The target is a DUF721 domain-containing protein from Porphyromonas: MKRYTSERVDALLNKMDDELPVLKAIKRQKALEEAWTKIPDKTLRQLEIKATINSDGVLILMCTSAVALDYVKRQRRFIEKFLFDFMLEWELSQIRMTLE

The starting antibody Fv, numbered sequentially along each chain: VH: EVQLVESGGGLVQPGGSLRLSCAASGFKFRYSYMNWVRQAPGKGLEWVGQILYKARGYTTHYAESVKGRFTISRDDSKNSLYLQMNSLKTEDTAVYYCARIMYFPPYGNYWGQGTTVTVSS VL: DIVMTQTPLSLSVTPGQPASISCKSSQSLLLSIGVNLLNWVLQKPGQSPQRLIYEASKRDSGVPDRFSGSGSGTDFTLKISRVEAEDVGVYYCMQEYDGYTFGQGTKLEIK

The predicted pose of the binder on its target:
């Protein structure tokens, strides 16, 4: 019977600690996903949109159709008011809206 | 507790200059949009302008009535907001408020007590 | 610039009676998602302004339910169902659709 050593677990944890920027990006993405579930527009919550934040604080909304992109573009002002306030501590800079 | 404390008001002649300051505490100033709002004697509130935070390039916006004469700036290391007023007119006589105006209700809207600017000969 | 016009500019009300303030904007404040970017703000004597209503009809935190907002697009109304002595002050509508603009204010007094 082969026994795994604690060295593998420690190495994995140390590797995760050494990649603090990656951990910060994961936390920011999780915060964005939570904020999106709270957005008060049902249509925006139901759209198939990939939302991410890049290293410059740019919120990127990637839409799966031209109809979705048009709707999201018309909501730009509201999305900024809601998300930038909701995610205040993440210092979002701007929104970019595009097709996938 | 949140505090916004304006200072630097006073009496100045038309064509003069004045610099207002606002010291902020009790909230995350460096992440906030900050505003100046004024109220002339016996008149209503008038928005003067706004400055965005660092990630938004500290971009400023002004009411047409003050554009070109007033400059908003901030120092995030001192939690301070500033209003430089040049080429002052008698119409600029007002109480000037420093304000954080948030759309989303869980973040409070905060106003200072105001500082009085009087422009007269 | 978006112009906000309030009526009346002055209102004298017996305690316990209702009050109504109208606000008109020079352009629609309605976003395509059905949200109106219209606020009602109260400045009590000797105090800083405080928001009462946002999105035309939603009460801000701690605001008594005797205050209600209604309207859409360009026409908005603030109602106070039963005016109390603490309600005295100047009421402003304020748009945040494009910058900020306040109405002229409505001074509410008790008679």
């Amino acid at each position: 019977m082969k026994r795994y050593t604690s060295e593998r677990v420690d190495a994995l944890l140390n590797k995760m600690d050494d990649e603090l920027p990656v951990l910060k990006a994961i936390k920011r993405q999780k915060a964005l996903e939570e904020a999106w579930t709270k957005i008060p527009d049902k249509t925006l919550r139901q759209l198939e949109i990939k939302a991410t934040i890049n290293s410059d604080g740019v919120l990127i909304l990637m839409c799966t159709s031209a109809v979705a992109l048009d709707y999201v573009k018309r909501q730009r002002r509201f999305i900024e008011k809601f998300l930038f306030d909701f995610m205040l501590e993440w210092e979002l800079s701007q929104i970019r809206m595009t097709l996938e | 507790e949140v505090q916004l404390v304006e200072s630097g008001g006073g009496l100045v002649q038309p064509g003069g200059s004045l610099r207002l300051s606002c010291a902020a505490s009790g909230f995350k100033f460096r992440y906030s949009y900050m505003n100046w709002v004024r109220q002339a004697p016996g008149k209503g509130l008038e928005w003067v302008g706004q400055i965005l935070y660092k990630a938004r390039g500290y971009t400023t916006h002004y009411a047409e009535s003050v554009k070109g004469r007033f400059t908003i700036s901030r120092d995030d290391s001192k939690n301070s907001l500033y209003l430089q007023m040049n080429s002052l007119k008698t119409e600029d006589t007002a109480v000037y408020y420093c304000a954080r105006i948030m759309y989303f209700p869980p973040y409070g809207n905060y106003w200072g007590q105001g500082t009085t600017v009087t422009v007269s000969s | 610039d978006i112009v906000m016009t309030q009526t009346p500019l002055s209102l004298s009300v017996t305690p316990g009676q209702p009050a109504s303030i109208s606000c008109k904007s020079s352009q629609s404040l309605l976003l395509s998602i059905g949200v109106n970017l219209l606020n009602w703000v109260l400045q009590k004597p000797g105090q800083s302004p405080q928001r009462l209503i946002y999105e035309a009809s939603k009460r801000d935190s701690g605001v008594p339910d005797r205050f209600s907002g209604s309207g859409s697009g360009t026409d908005f109304t603030l109602k106070i169902s039963r005016v109390e002595a603490e309600d005295v002050g100047v009421y402003y509508c304020m748009q945040e659709y494009d910058g900020y603009t306040f109405g002229q204010g409505t001074k509410l007094e008790i008679k």

All the structures and binding outcomes here are predictions from modeled complexes, not measurements.

The first candidate is H:R56I + L:I33V (H: marks the heavy chain, L: the light, and target residues have no prefix). Placed in the starting design, our baseline, it shifts predicted binding very unfavorably. In the baseline, H:Arg56 lies against Phe84 and Ser93 and hydrogen bonds to the Ser93 backbone, while L:Ile33 touches Asp41, Gln75 and Phe78. An isoleucine side chain cannot make that bond and valine shortens the light-chain contact, but the mutant has no reliable pose to show which matters.

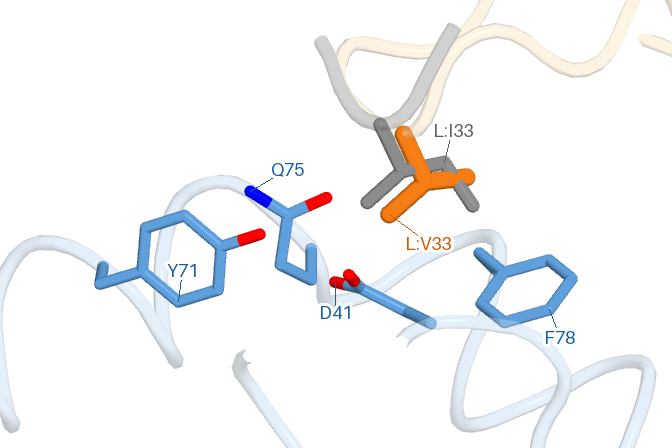
L:I33V beside Asp41, Gln75 and Phe78, with the old side chain gray, the new one orange and target residues blue. Each close-up shows one of several predicted models, with close polar atoms joined by dashes; only those that persist from model to model count as bonds in the text.

The H:R30L + H:Y53F mutant is predicted to bind far less avidly than the baseline. Both original residues meet Glu91: H:Arg30 through a salt bridge, and H:Tyr53 by packing against it while hydrogen bonding to the Leu92 backbone. No convincing complex emerges, plausibly because a charge and a hydroxyl vanish together beside an acidic residue.

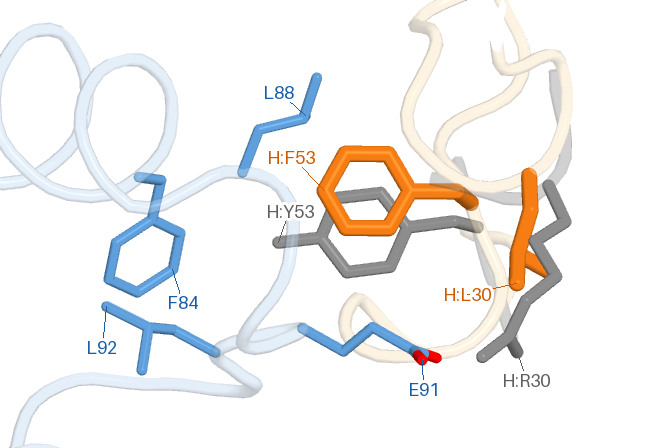
H:R30L + H:Y53F laid onto the baseline pose, near Phe84, Leu88, Glu91 and Leu92.

With H:R56L + L:L37Q on the binder, predicted binding is sharply down, and the Fv cannot be placed with confidence. Leucine lacks the reach and hydrogen-bond donors that H:Arg56 offers Ser93, and glutamine puts a polar amide where L:Leu37 rests against Lys81. Either could be responsible.

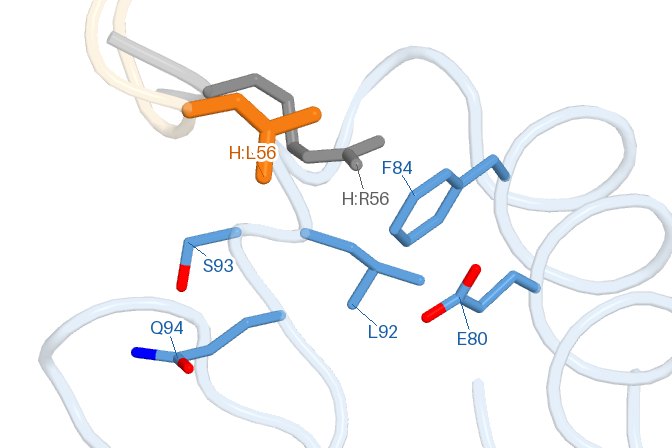
H:R56L among Glu80, Phe84 and Ser93.

Per the model, binding after L:S32F + L:Y97F moves neither clearly up nor down. L:Ser32 hydrogen bonds to Gln75, whereas phenylalanine there leans on Tyr71 and Arg74. L:Phe97 keeps both the packing and the main-chain bond to Arg77, neither of which needs a hydroxyl. The pose shifts, pairing H:Lys28 with Glu89 and bringing L:Leu31 onto Arg77, while H:Ala55 leaves Ser93. The exchanges seem to cancel, and the baseline stays.

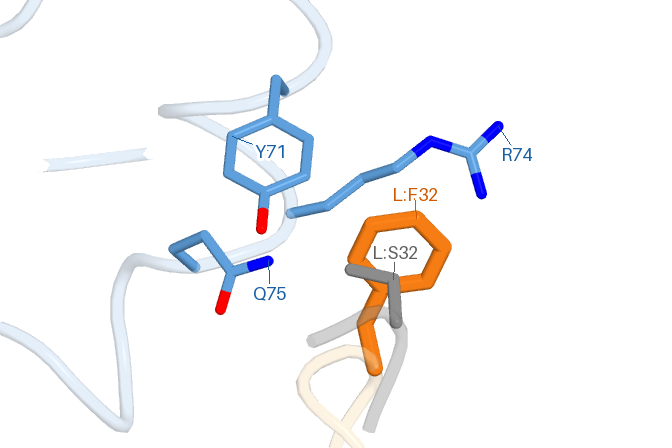
L:S32F with Tyr71, Arg74 and Gln75.

Carrying H:R56W + L:S32Y, the binder is expected to attach much less firmly, and its pose is unresolved. The previous candidate accommodated a ring in place of L:Ser32, so suspicion falls more on the tryptophan, a rigid, uncharged substitute for the flexible arginine beside Phe84 and Ser93.

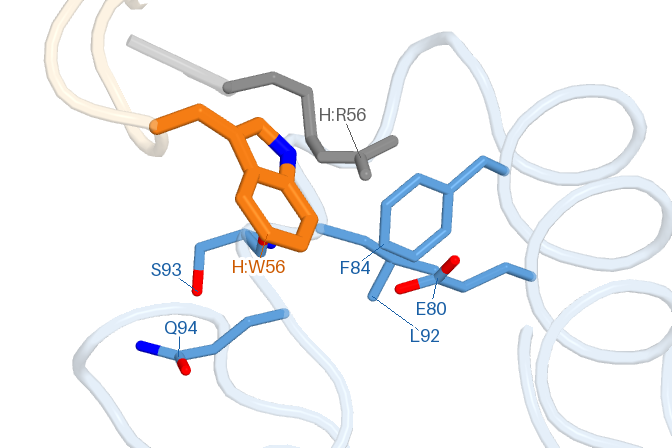
H:R56W near Glu80, Phe84 and Ser93.

The predicted effect of H:Y31S on binding is positive, and this candidate becomes the baseline. In CDR-H1, H:Tyr31 spreads across Leu88, Glu89 and Glu91, while serine touches only Glu91. New hydrogen bonds appear elsewhere, however: H:Lys28 to the Glu89 backbone, L:Ser32 to the Arg74 backbone, and the L:Ile33 main chain to Gln75. My reading is that removing the ring lets both chains settle better.

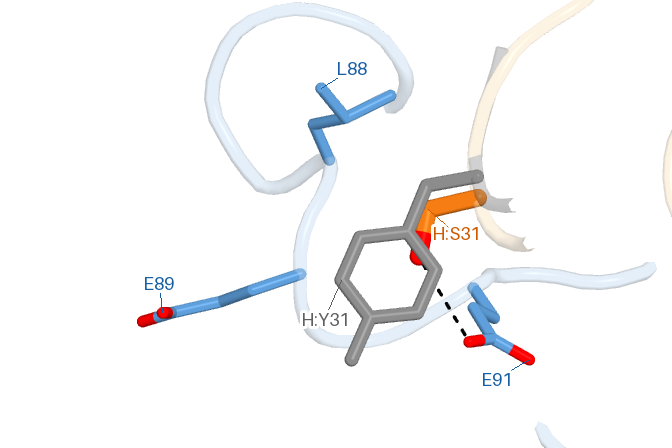
H:Y31S facing Leu88, Glu89 and Glu91.

H:R30G + L:S32K, placed in this baseline, shifts modeled binding unfavorably. Glycine gives up the salt bridge and only grazes Glu91. The lysine finds no lasting partner, where serine bonded to Arg74 and Gln75. Each chain thus loses polar contacts, and both losses may contribute.

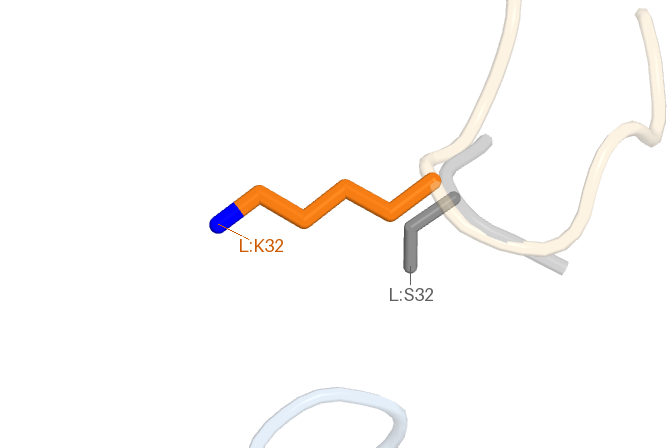
L:S32K, with the old binder laid onto the new pose and no target residue near enough to draw.

The H:Y33H + H:A55L mutant should, by prediction, bind far less avidly than the baseline. H:Tyr33 only brushes Phe84, whereas H:Ala55 in CDR-H2 sits against Glu91 and Ser93. Leucine may be too large for that spot, though without a trustworthy pose I cannot exclude the histidine.

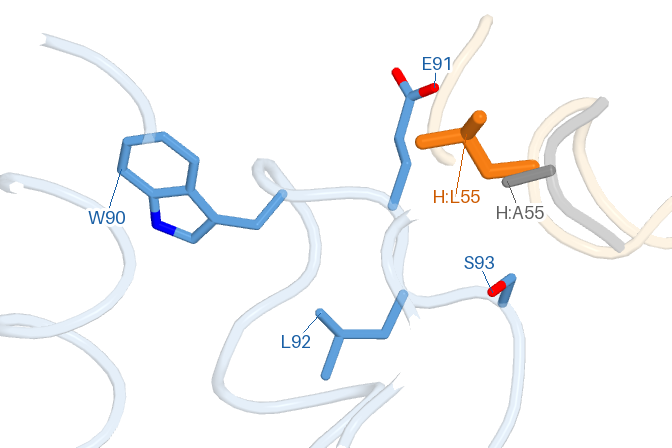
H:A55L laid onto the baseline pose, beside Glu91, Leu92 and Ser93.

With H:R30H + L:E55V, computed binding is about flat, so neither is kept. Histidine replaces the salt bridge to Glu91 with a hydrogen bond, and L:Val55 loses only a glancing approach to Phe78. Elsewhere H:Tyr33 gains Asp85 and Leu88, and H:Arg100 gains Leu88, as H:Lys28, H:Tyr103 and H:Tyr107 shed contacts. Beside the leucine and glycine results, this suggests that a polar partner for Glu91 can suffice.

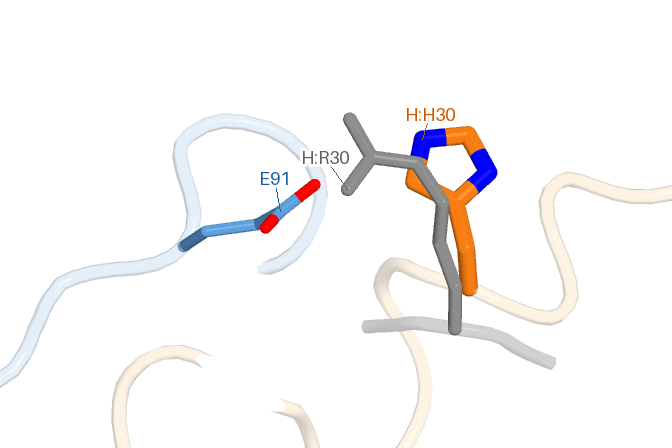
H:R30H next to Glu91.

Modeled binding after H:A55W + L:I33T moves steeply downward, and no dependable arrangement is found. Tryptophan puts still more bulk where alanine meets Glu91 and Ser93, and threonine is shorter and more polar than the isoleucine lying on Phe78. Crowding in CDR-H2 would fit the H:A55L candidate too, but neither isolates it.

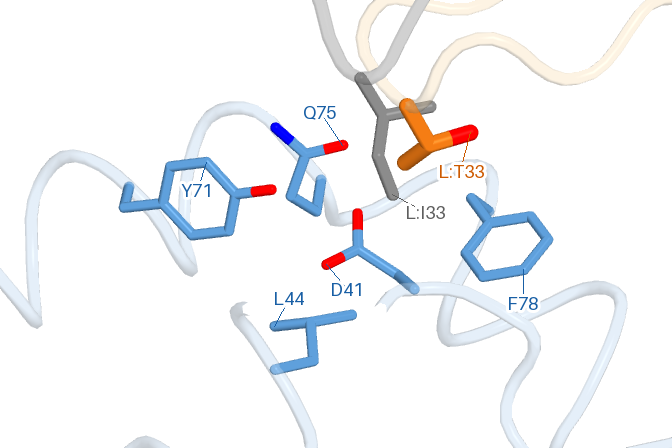
L:I33T with Asp41, Leu44, Gln75 and Phe78.

Carrying H:S32G + H:Y107F, the binder is predicted to attach about as firmly, and the baseline is unchanged. H:Ser32 hardly reaches Leu88, and glycine is no different. In CDR-H3, H:Phe107 stays on Phe86 but gives up the tyrosine's bond to that residue's backbone and its packing on Asp85 and Leu88. H:Phe104 also loses its main-chain bond to Asp85. The contacts do not explain why this costs so little.

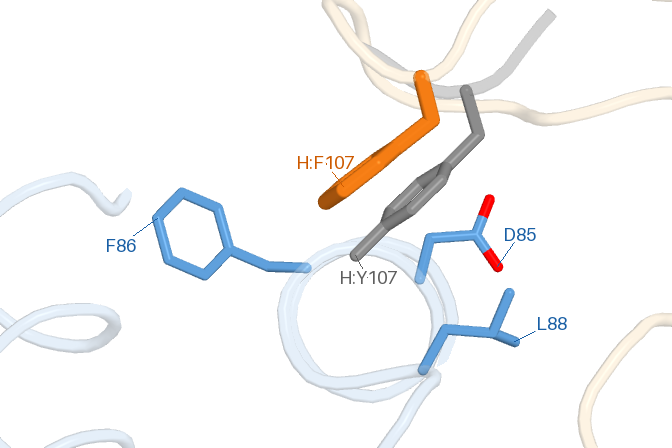
H:Y107F beside Asp85, Phe86 and Leu88.

The computed effect of H:S31W + H:A55S is strongly negative, leaving the binding mode uncertain. Tryptophan restores a large ring beside Glu91, just where removing one helped. Serine adds a hydroxyl to the small methyl contact with Glu91 and Ser93, which may carry its own cost.

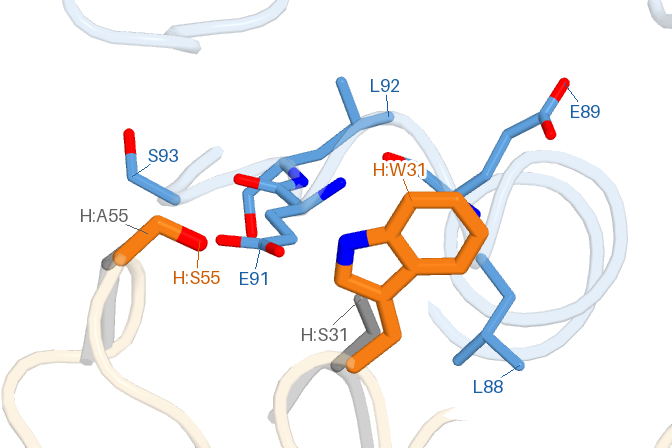
H:S31W + H:A55S laid onto the baseline pose, near Glu89, Glu91 and Ser93.

H:M102L + H:Y103M, placed in the baseline, shifts predicted binding very favorably, and both mutations are carried forward. H:Leu102 covers Asp85 and Leu88 as methionine did. H:Met103 keeps the main-chain bond to Asp85 but drops the tyrosine's contact with Lys81. Around them, H:Tyr33 and H:Arg100 close onto Leu88 and H:Ser31 reaches Glu89, although H:Tyr107 and L:Ser32 lose bonds to the target backbone. A snugger fit around Leu88 may be the gain, but I cannot assign it to either mutation.

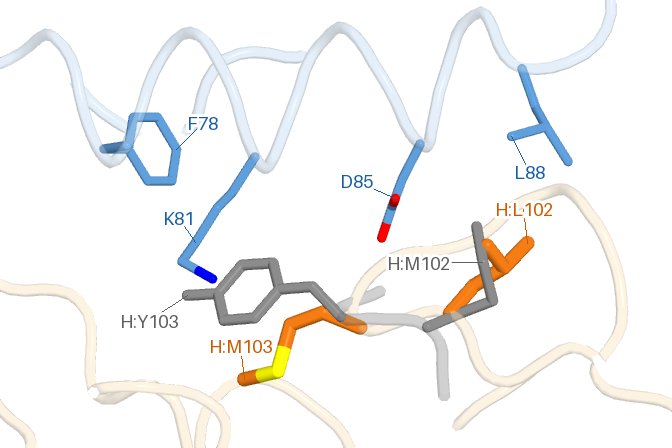
H:M102L + H:Y103M with Phe78, Lys81, Asp85 and Leu88.

The H:Y53R mutant is expected to bind far less avidly than this new baseline. Arginine still touches Glu91 and bonds to the Leu92 backbone, but no longer packs against Leu92. The pose moves, pulling H:Tyr33 off Leu88 and breaking a salt bridge that H:Arg56 makes with Glu80 in the baseline. The hydrogen bond alone seems insufficient, and the ring probably helps seat the loop.

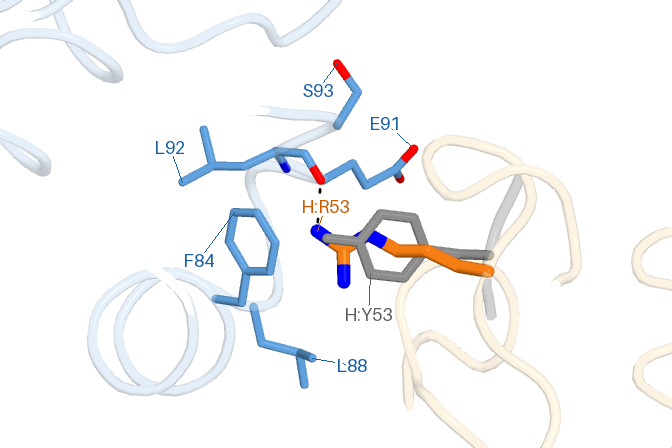
H:Y53R among Phe84, Leu88, Glu91 and Leu92.

With H:S31R + H:R56V on the binder, predicted binding is down. H:Arg31 adds a salt bridge to Glu91 and a bond to the Glu89 backbone, though H:Lys28 loses its own bridge to Glu91. H:Val56 retains Ser93 but reaches neither Glu80 nor Phe84. Glu91 may simply have traded partners, leaving the loss in CDR-H2 uncompensated.

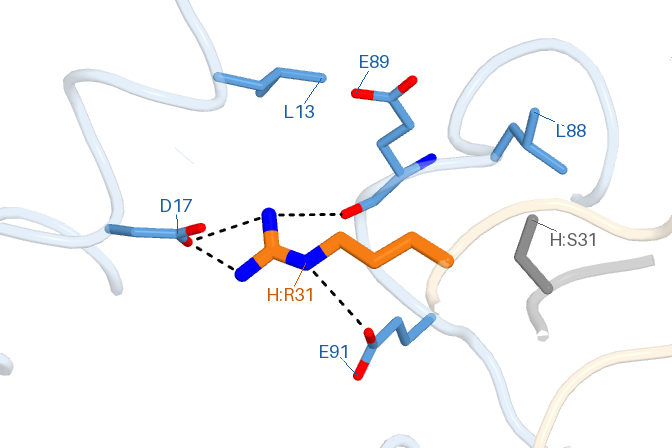
H:S31R near Asp17, Glu89 and Glu91.

Per the model, binding after H:Y107I + L:L37K moves far downward, with no credible pose. H:Tyr107 spans Phe86, Leu88 and Glu89, a surface that isoleucine probably covers less well than a ring. Lysine puts a positive charge where L:Leu37 meets Lys81, so repulsion may add to the damage.

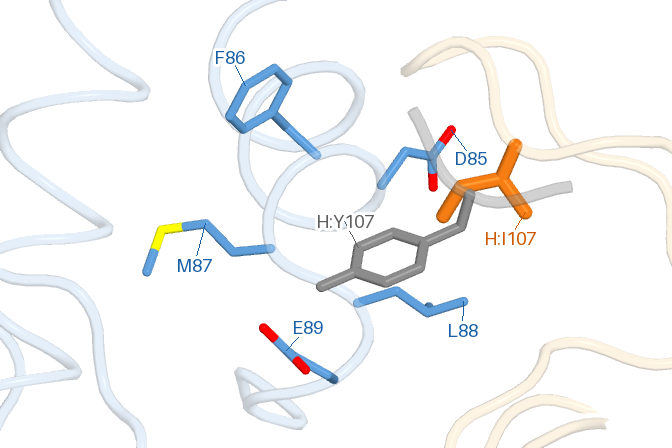
H:Y107I beside Phe86, Leu88 and Glu89.

Carrying L:I33K + L:L37M, the binder is predicted to attach more firmly, and the pair joins the baseline. L:Ile33 touched Asp41, Leu44, Gln75 and Phe78, yet lysine makes no persistent contact, while L:Met37 stays on Lys81. H:Tyr33 gains a hydrogen bond to Lys81 and H:Tyr107 reaches Asp10 and Leu13, as some contacts with Arg77, Phe78 and Lys81 lapse. The benefit may lie in this engagement of the target's N-terminal helix, since the mutated residues' own contacts do not explain it. It also makes the isoleucine's loss a less likely culprit in earlier candidates.

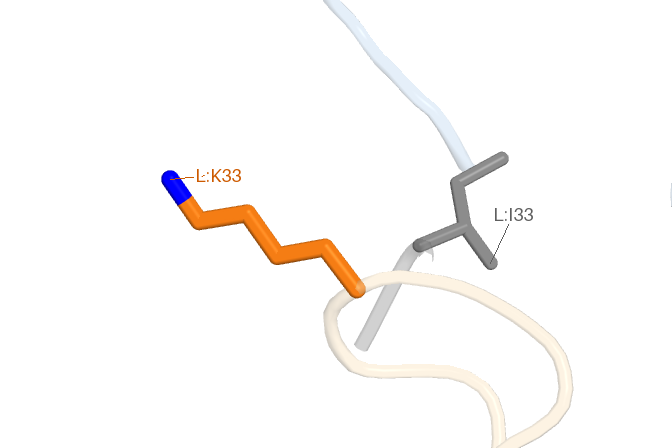
L:I33K, with the old binder laid onto the new pose and no target residue close enough to show.

The best design overall is H:Y31S + H:M102L + H:Y103M + L:I33K + L:L37M, with a confidently modeled interface and far better predicted binding than the start: VH: EVQLVESGGGLVQPGGSLRLSCAASGFKFRSSYMNWVRQAPGKGLEWVGQILYKARGYTTHYAESVKGRFTISRDDSKNSLYLQMNSLKTEDTAVYYCARILMFPPYGNYWGQGTTVTVSS VL: DIVMTQTPLSLSVTPGQPASISCKSSQSLLLSKGVNMLNWVLQKPGQSPQRLIYEASKRDSGVPDRFSGSGSGTDFTLKISRVEAEDVGVYYCMQEYDGYTFGQGTKLEIK

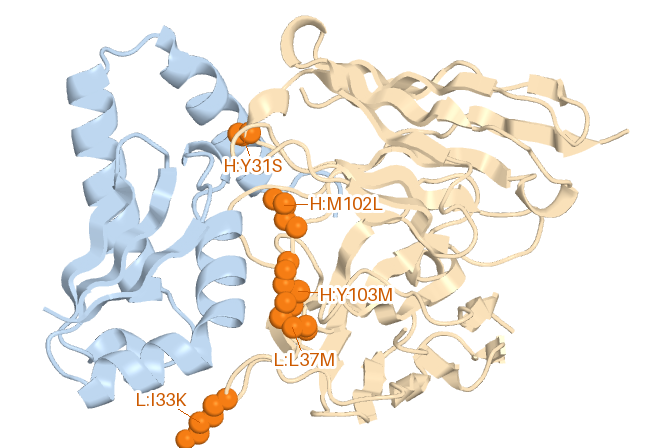
The whole final complex, with the target pale blue, the binder pale orange and side chains that differ from the start as orange spheres.

The predictions favor a binder that covers the target from Arg77 to Ser93, with CDR-H3 at the center. There they prefer H:Leu102 and H:Met103 as a pair, alongside H:Phe104, with main-chain bonds to Asp85 and close packing around Leu88. An aromatic ring at H:107 suits Phe86, and in the final model this loop also reaches the helix around Asp10.

At Glu91 and its neighbors, they favor arginine or another hydrogen-bond donor at H:30, small residues such as H:Ser31 and H:Ala55, and the ring of H:Tyr53. H:Arg56 supplies length and charge for Phe84 and Glu80, and every candidate replacing it fares worse, though always with a second mutation. The light chain appears more permissive at L:32 and L:33, while Lys81 is best served by the acidic L:Glu96 and a nonpolar side chain at L:37.

The models argue against arginine at H:53 and, on the weaker evidence of paired mutations, against bulk at H:31 or H:55, nonpolar replacements at H:30 or H:56, loss of the ring at H:107, and polar or positive side chains at L:37.